# A minibinder against an MtnX-like phosphatase

The starting design is an 87-residue helical minibinder, modelled against an MtnX-like HAD-IB family phosphatase from Alphaproteobacteria. Every structure and binding outcome here comes from prediction, and none from measurement.

Target sequence: MTYRLLCDFDGTVSLCDVTDLLLEAFAEPGWQAIEERWQAGEIGSAACMAQQVALMRAGRAALDALLDSVRIDPAFPDFVAFCREEGLPLAIVSDGLDYAIARILAANGITGVPILANHLDFRPGNRFAMSSPRAAADCGAGAGTCKCAIAQENALTGQPVVLIGDGRSDFCVSNRVDFVFAKDRLVEYCGENGIPHHAFEGFAEVAPVLLRLLAMPVPRLDEALATGQGER

Starting binder sequence: MLSERLRRVLQIQKILVGLQAKGDIESILDKYVEWAERRYGVTVPTLEKVLERVVESMEERGIDPELLETLKEALKRLREIKRERER

Predicted starting complex, target first:
Amino acid sequence: MTYRLLCDFDGTVSLCDVTDLLLEAFAEPGWQAIEERWQAGEIGSAACMAQQVALMRAGRAALDALLDSVRIDPAFPDFVAFCREEGLPLAIVSDGLDYAIARILAANGITGVPILANHLDFRPGNRFAMSSPRAAADCGAGAGTCKCAIAQENALTGQPVVLIGDGRSDFCVSNRVDFVFAKDRLVEYCGENGIPHHAFEGFAEVAPVLLRLLAMPVPRLDEALATGQGER
Amino acid sequence: MLSERLRRVLQIQKILVGLQAKGDIESILDKYVEWAERRYGVTVPTLEKVLERVVESMEERGIDPELLETLKEALKRLREIKRERER
């Protein structure tokens, strides 16, 4: 049996919110006011992010140096190796920036993990733009990376879909997957909404639970459910 | 006929009820039953049959005795929910 894993990045894998770190370091004034508009429901998360990225100014060397300093959960590289050994498809699904995530993962020896995120475009004059290749027209959050749409695509394989996440950006998708490994605010959200979940603080806790799931028998239900009715 | 995905989902949910049972299994299971009904349209008798098959298979293979005890407790509660809903 194979489980498909969708893993958030900011605050889940990384020890900080990488987008906020980049904006604090490189954005011209006004990016916080844009975020306040998003919090107030005036704009969607993709529009918020695109406007904030347009305020960033940094040369490549400065950007890379900051990204190389970002710390991740120290057990995450071993978790990636575990997923490969067990044949568990793992993808990063994030409202963050693909370049930033890829750079941080590479600095920790991790390559080859699919990253489904907003695309960072480099522009002349140390400027940036963002595009959102994974946006969905019916995304309620207006997100640049629609995690619910990605979860639905993965569910069509017929394999259980598991979310690993931590915060508000994971609330919607946590209702759309088959199971949740939850950190921080997502734990409370899942508990309040009756969403099946396992609370964790670090990635060292996740692999043992997955091993128990992989060892479990898959019951045959078709015969038991069909016996009394003669339908179908 | 239930899809293989739905069977796997229900198996995962029941195992994870047991993994989270540090407190009140009854409250936790009630929430998961409501979630499964809402999300998949699955009935309580179907959930009972799934859990019975998982428990039986775990017993036969000697898998995870601690979790098995938690799942047996969950099965008891699920049977109570079934009776309550038949009133």

The binder's first helix lies across a nonpolar patch formed by target Tyr3, Pro160, Phe179 and Leu213. Its second helix covers target Gly194 to Pro196 and reaches Asp178, while its third follows the target loop from Met216 to Leu221. Each candidate is compared with the parent, the best design so far. Mutations always refer to the binder.

## Serine 57 to valine and arginine 61 to tyrosine

Consider serine 57 to valine with arginine 61 to tyrosine, which is predicted to hurt binding badly. In the parent's third helix, Ser57 rests against target Pro217 and Arg61 grazes it. The candidate has no reliable placement. Branched and aromatic replacements may fit this spot poorly, but their effects cannot be separated.

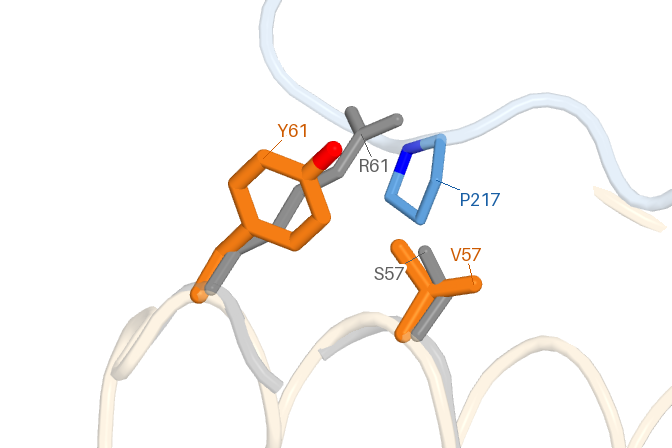
Serine 57 to valine and arginine 61 to tyrosine, overlaid on the parent's pose near Pro217, with old side chains gray, new ones orange and target residues blue. Here and below, any dashes link polar atoms that lie close in one sampled model; only those that persist from model to model count as bonds in the text.

## Glutamine 11 to tyrosine and tyrosine 40 to phenylalanine

Should the binder carry glutamine 11 to tyrosine and tyrosine 40 to phenylalanine, its predicted affinity holds about steady. Gln11, in the first helix, hydrogen-bonds to the target's Pro217 backbone and touches Pro219. In a shifted pose, Tyr11 instead meets target Tyr3, Pro160 and Asp178. In the second helix, Phe40 lacks the hydroxyl that bonded to Asp178. New packing may offset the lost bonds, and the parent stays.

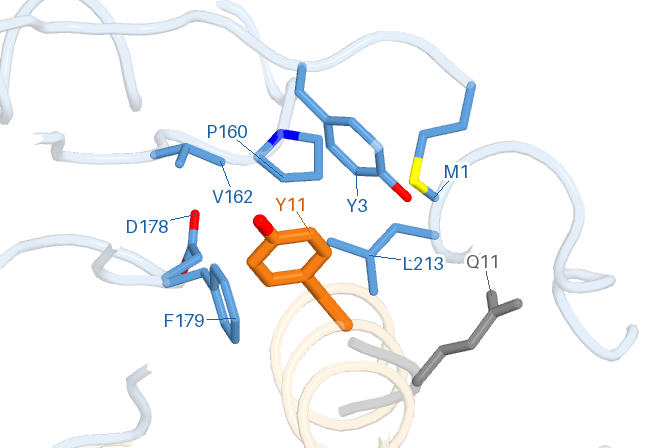
Glutamine 11 to tyrosine, with target residues including Tyr3, Pro160 and Asp178.

## Lysine 31 to glutamate

Lysine 31 to glutamate seems, in the model, to hurt binding severely. From the second helix, Lys31 hydrogen-bonds to the backbone of target Gly191 and lies against Gly194. The candidate finds no dependable pose, plausibly because a carboxylate cannot donate a hydrogen bond to a backbone carbonyl.

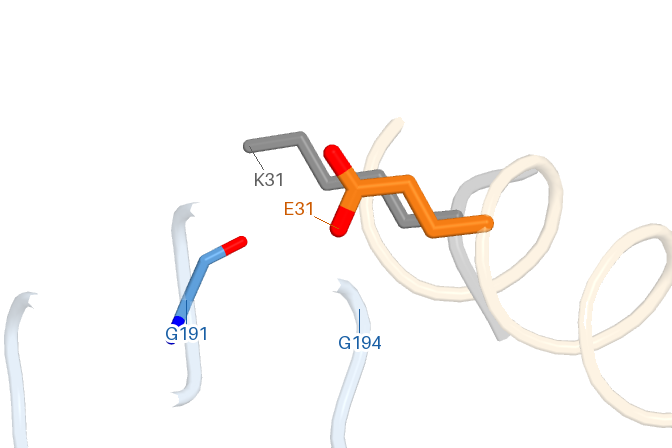
Lysine 31 to glutamate, with target Gly191 and Gly194.

## Arginine 8 to lysine

Modelled here is arginine 8 to lysine, and it appears to impair binding. Arg8, in the first helix, leans on target Met1 and Pro160. Lys8 meets Asp178 instead, the pose moves, and binder Arg5 loses its salt bridge to that aspartate. The charge is unchanged, so arginine's reach or flat guanidinium group probably matters.

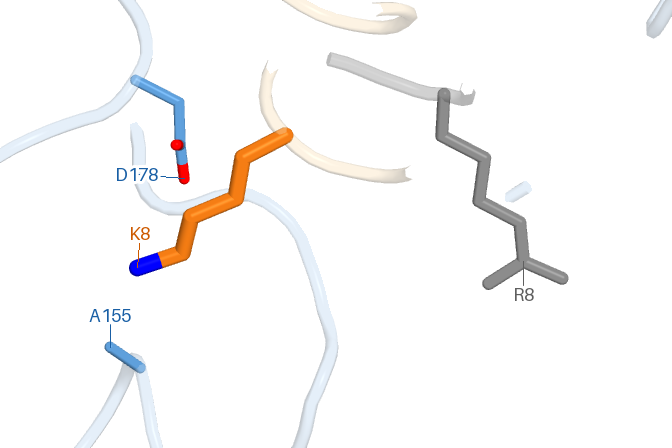
Arginine 8 to lysine, with the parent overlaid on the new pose near target Ala155 and Asp178.

## Methionine 1 to valine and arginine 39 to methionine

Take methionine 1 to valine with arginine 39 to methionine, which leaves predicted binding about the same. Neither residue at the binder's first position holds a steady contact. Arg39, in the second helix, hydrogen-bonds to the backbone of target Asn175 and Arg176, whereas Met39 only brushes Asn175 in an altered pose. Those bonds appear dispensable in this pairing, but the parent is retained.

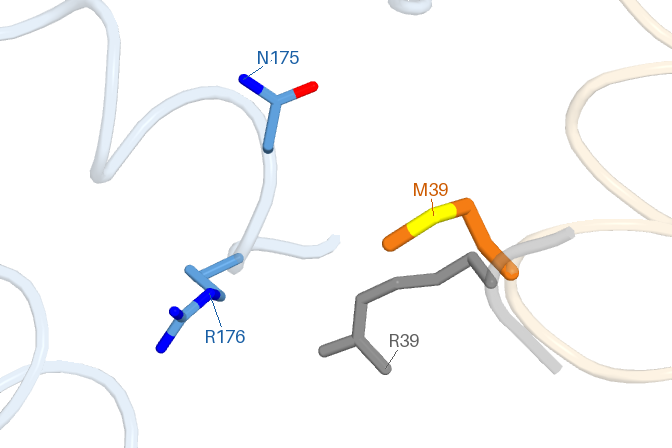
Arginine 39 to methionine, with target Asn175 and Arg176.

## Methionine 58 to glutamine

Should the binder carry methionine 58 to glutamine, its affinity is expected to fall steeply. Met58, in the third helix, nestles against target Met216 and Pro217. Glutamine has similar length but a polar tip, which likely suits these nonpolar partners poorly, and no trustworthy complex emerges.

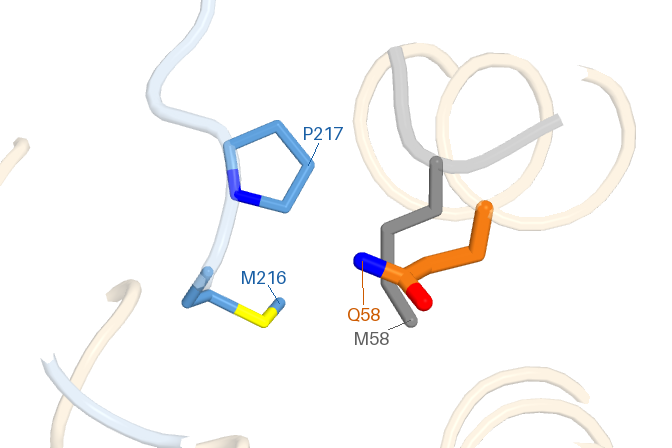
Methionine 58 to glutamine, with target Met216 and Pro217.

## Methionine 58 to valine

Methionine 58 to valine seems very damaging to modelled binding. Valine is nonpolar but short and branched, and the binder again lacks a settled position. Together, the two substitutions suggest that contact with target Met216 and Pro217 takes both length and hydrophobicity.

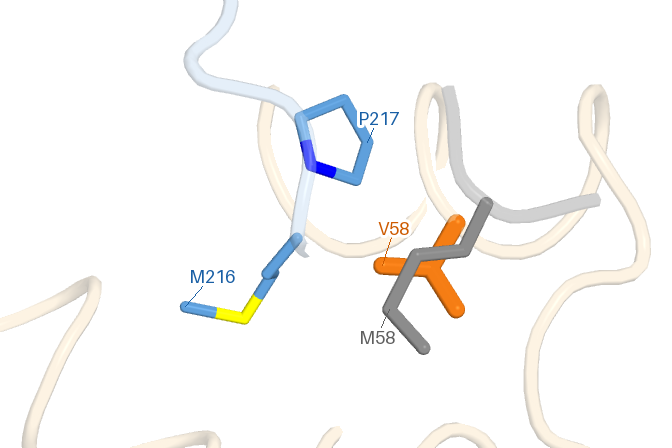
Methionine 58 to valine, with target Met216 and Pro217.

## Tryptophan 35 to histidine

This model carries tryptophan 35 to histidine, which appears to impair binding greatly. Trp35, in the second helix, covers target Gly194, Ile195 and Pro196. With histidine the pose becomes uncertain. A smaller, more polar ring is probably a poor cover for this surface.

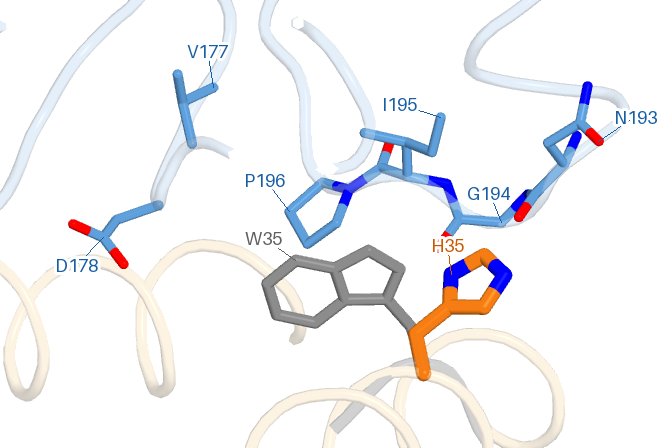
Tryptophan 35 to histidine, overlaid on the parent's pose near target Gly194, Ile195 and Pro196.

## Arginine 38 to valine

Consider arginine 38 to valine, which is predicted to hurt binding. Arg38, in the second helix, only skims target Asn193, and Val38 has no lasting contact. The pose shifts and binder Arg5 loses its hold on target Gly158 and Asp178. So faint an original contact does not readily explain the result.

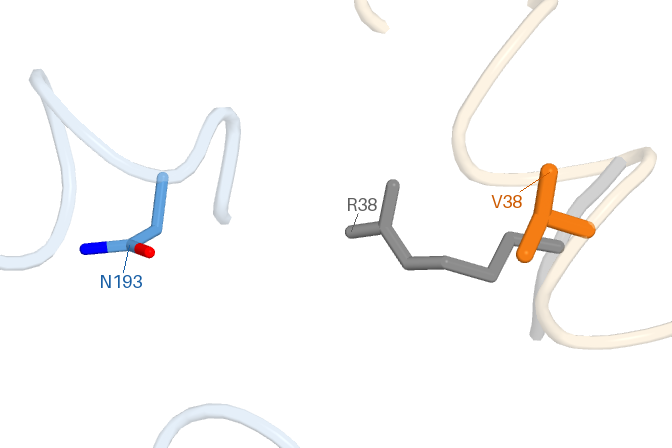
Arginine 38 to valine, with target Asn193.

## Methionine 1 to lysine and leucine 2 to arginine

With methionine 1 to lysine and leucine 2 to arginine, predicted affinity falls. At the binder's N-terminus, position 1 remains free of steady contacts, and Arg2 does not reproduce the packing of Leu2 on target Leu221. The binder moves, losing the Arg5 salt bridge too. Either lost packing or added charge could contribute.

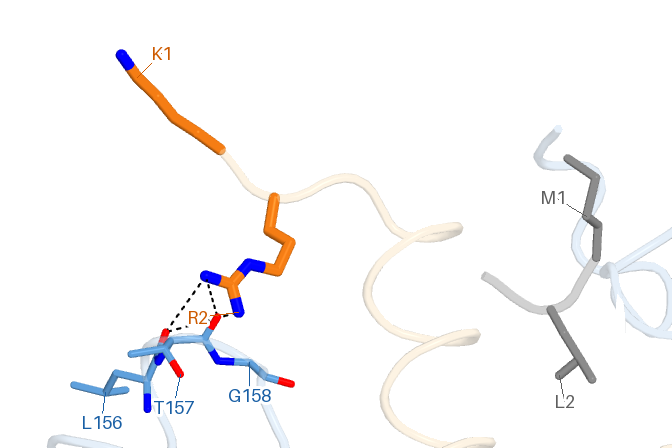
Methionine 1 to lysine and leucine 2 to arginine, with the parent overlaid on the new pose near target Leu156, Thr157 and Gly158.

## Arginine 53 to isoleucine

Arginine 53 to isoleucine seems to weaken binding in the model. From the third helix, Arg53 lies along target Pro219 and hydrogen-bonds to the backbone of Arg220. Isoleucine offers neither that reach nor a donor group, which may be why the candidate cannot be placed reliably.

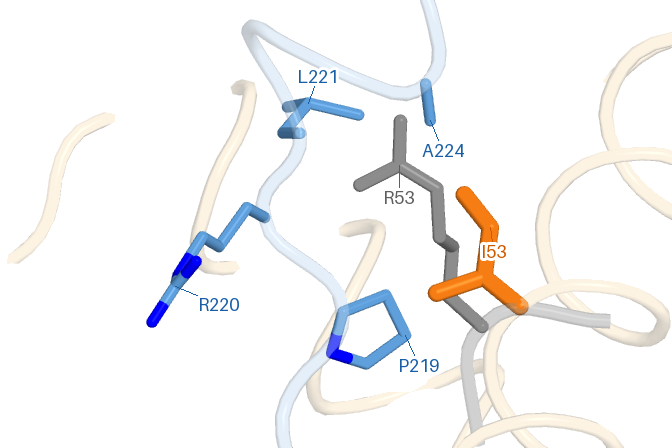
Arginine 53 to isoleucine, with target Pro219, Arg220, Leu221 and Ala224.

## Arginine 7 to histidine and isoleucine 12 to glutamate

Modelled together, arginine 7 to histidine and isoleucine 12 to glutamate appear to impair binding. In the parent's first helix, Arg7 touches target Leu221 and Ile12 sits among Tyr3, Pro160, Phe179 and Leu213. No clear pose survives. Burying a charge in that patch is a likely cost, though neither mutation is tested alone.

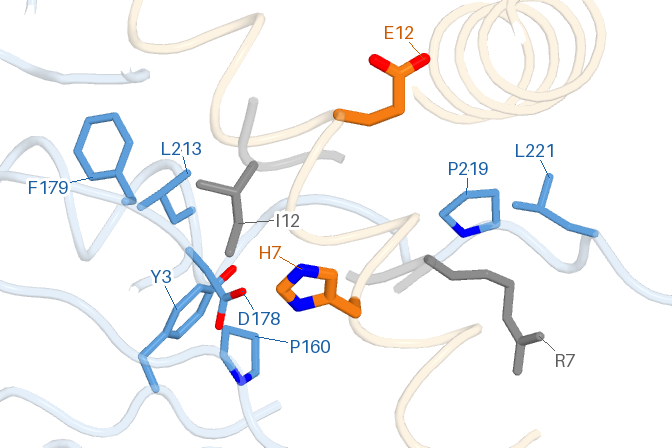
Arginine 7 to histidine and isoleucine 12 to glutamate, overlaid on the parent's pose near target Tyr3, Phe179, Leu213 and Leu221.

## Glutamine 20 to methionine

Take glutamine 20 to methionine, which is predicted to hurt binding. Gln20, in the first helix, hydrogen-bonds to the backbone of target His197. Met20 rests on Arg212 instead, and in the shifted pose binder Leu16 and Leu19 lose contact with target Leu213 and Arg212, respectively. The amide may help hold this helix in register.

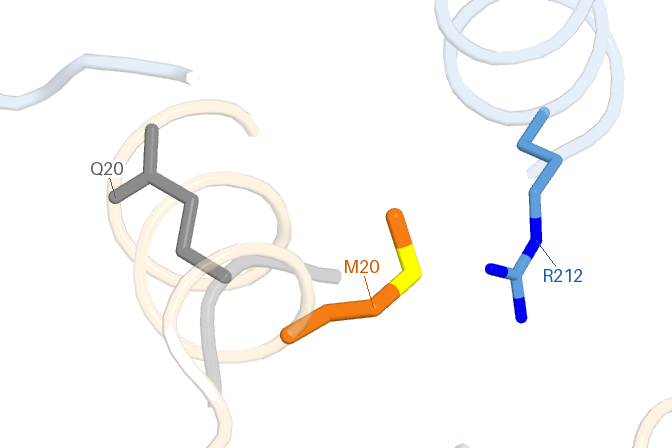
Glutamine 20 to methionine, with the parent overlaid on the new pose near target Arg212.

## Tyrosine 40 to glycine

Should the binder carry tyrosine 40 to glycine, its computed affinity drops sharply. The side chain that bonded to target Asp178 is gone, and the pose is unresolved. Since phenylalanine was tolerated here in a paired change, lost ring bulk or glycine's destabilizing effect on the second helix may matter more than the hydroxyl.

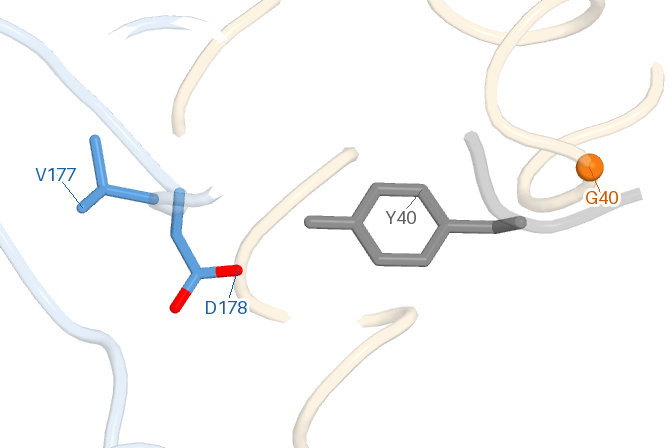
Tyrosine 40 to glycine, overlaid on the parent's pose near target Val177 and Asp178.

## Glutamine 11 to valine

Glutamine 11 to valine seems to hurt modelled binding. Valine cannot replace the hydrogen bond to the target's Pro217 backbone, and the binder's placement is doubtful. Tyrosine also gave up that bond but found other partners, which valine may be too short to reach.

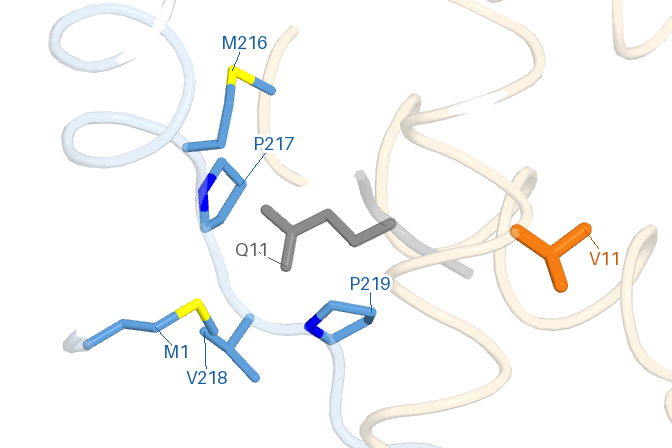
Glutamine 11 to valine, overlaid on the parent's pose near target Pro217 and Pro219.

## Leucine 19 to glutamate and tryptophan 35 to phenylalanine

Modelled here are leucine 19 to glutamate and tryptophan 35 to phenylalanine, and they appear to enhance binding. In the first helix, Leu19 merely lay against target Arg212, whereas Glu19 forms a salt bridge with it. Phe35 still covers target Gly194 to Pro196 and adds Asn175, suggesting that a nonpolar ring suffices where histidine did not. Binder Arg39 gains a salt bridge to target Asp178, although some packing on Pro160 and Leu221 is lost. The credit cannot be divided, and both mutations pass into the new parent.

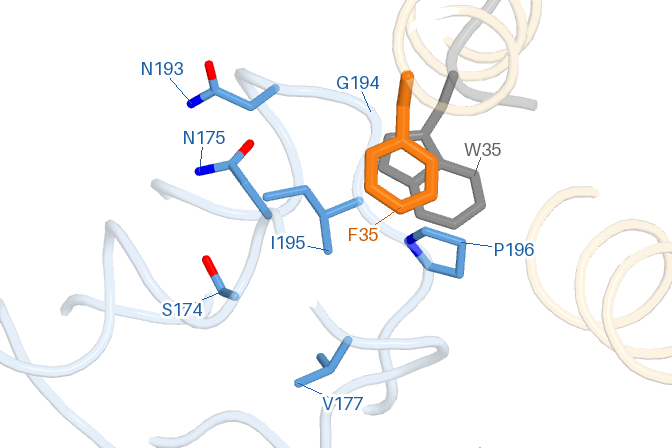
Tryptophan 35 to phenylalanine, with target residues including Asn175, Gly194, Ile195 and Pro196.

## Arginine 8 to lysine in the new parent

Consider arginine 8 to lysine in this background, where it is predicted to hurt binding. Arg8 now touches target Met1 and Val218, but Lys8 keeps no stable contact. As the pose slides, binder Gln13 loses its hydrogen bond to the target's Asp178 backbone. Again, charge alone seems insufficient, and arginine stays.

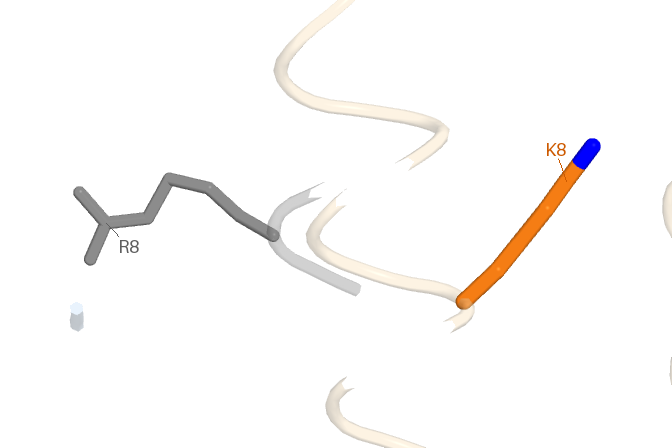
Arginine 8 to lysine, with the parent overlaid on the new pose and no target residue near enough to draw.

## Lysine 14 to phenylalanine

Should the binder carry lysine 14 to phenylalanine, its predicted affinity rises greatly. Neither side chain at this first-helix position holds a steady target contact, so direct interactions do not explain the gain. Nearby, Ile12 gains packing on target Phe179, and Leu16 on Pro196. The ring may steady the binder's own fold, though that is conjecture. The mutation is kept.

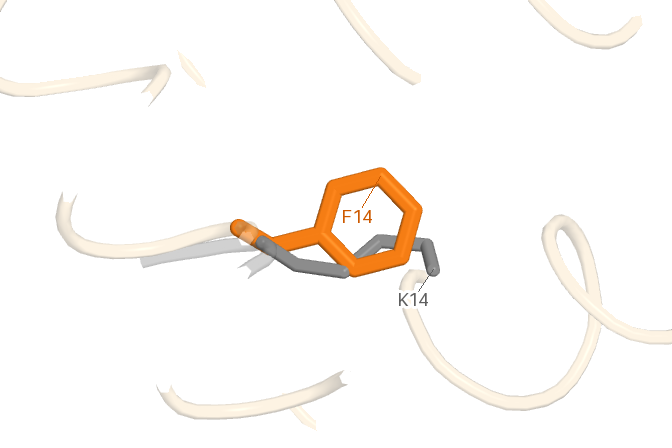
Lysine 14 to phenylalanine, with no target residue near enough to draw.

## What the target asks of a binder

The best design combines lysine 14 to phenylalanine, leucine 19 to glutamate and tryptophan 35 to phenylalanine. It has a confidently modelled interface and is predicted to bind far better than the starting design.

Final binder sequence: MLSERLRRVLQIQFILVGEQAKGDIESILDKYVEFAERRYGVTVPTLEKVLERVVESMEERGIDPELLETLKEALKRLREIKRERER

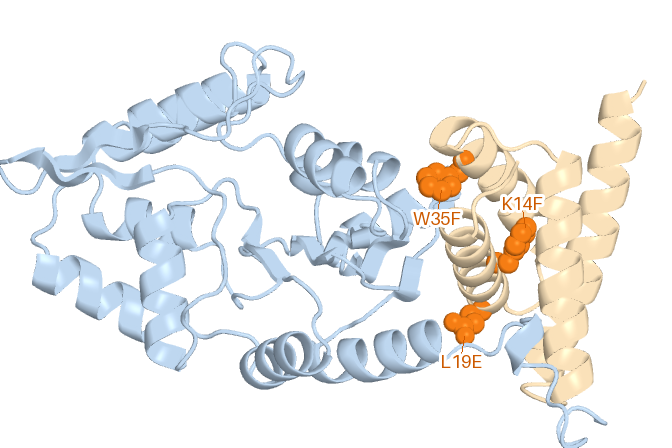
The whole final complex, with the target pale blue, the binder pale orange and side chains that differ from the start as orange spheres.

The predictions favor a nonpolar center, with binder Ile12, Ile15 and Leu16 against target Tyr3, Phe179, Leu213 and Met216. Beside it, they favor a hydrophobic ring at binder position 35, joining Tyr32 over target Pro196. Phenylalanine is preferred to lysine at position 14, apparently for an indirect reason.

Around that center, the favored design matches charges: binder Arg5 and Arg39 pair with target Asp178, and Glu19 with Arg212. It keeps arginine at position 8, which now bonds to the target backbone at Leu214 and Met216, and glutamine at 20 to meet target His197. The predictions also favor retaining Gln11, Lys31, Arg38, Arg53, Met58 and a ring at 40, though several of these make no steady contact in the final model.

They disfavor shortening those side chains, reversing the charge at 31, and placing polar groups at 35 or 58. Less certainly, they warn against a charge in the nonpolar center.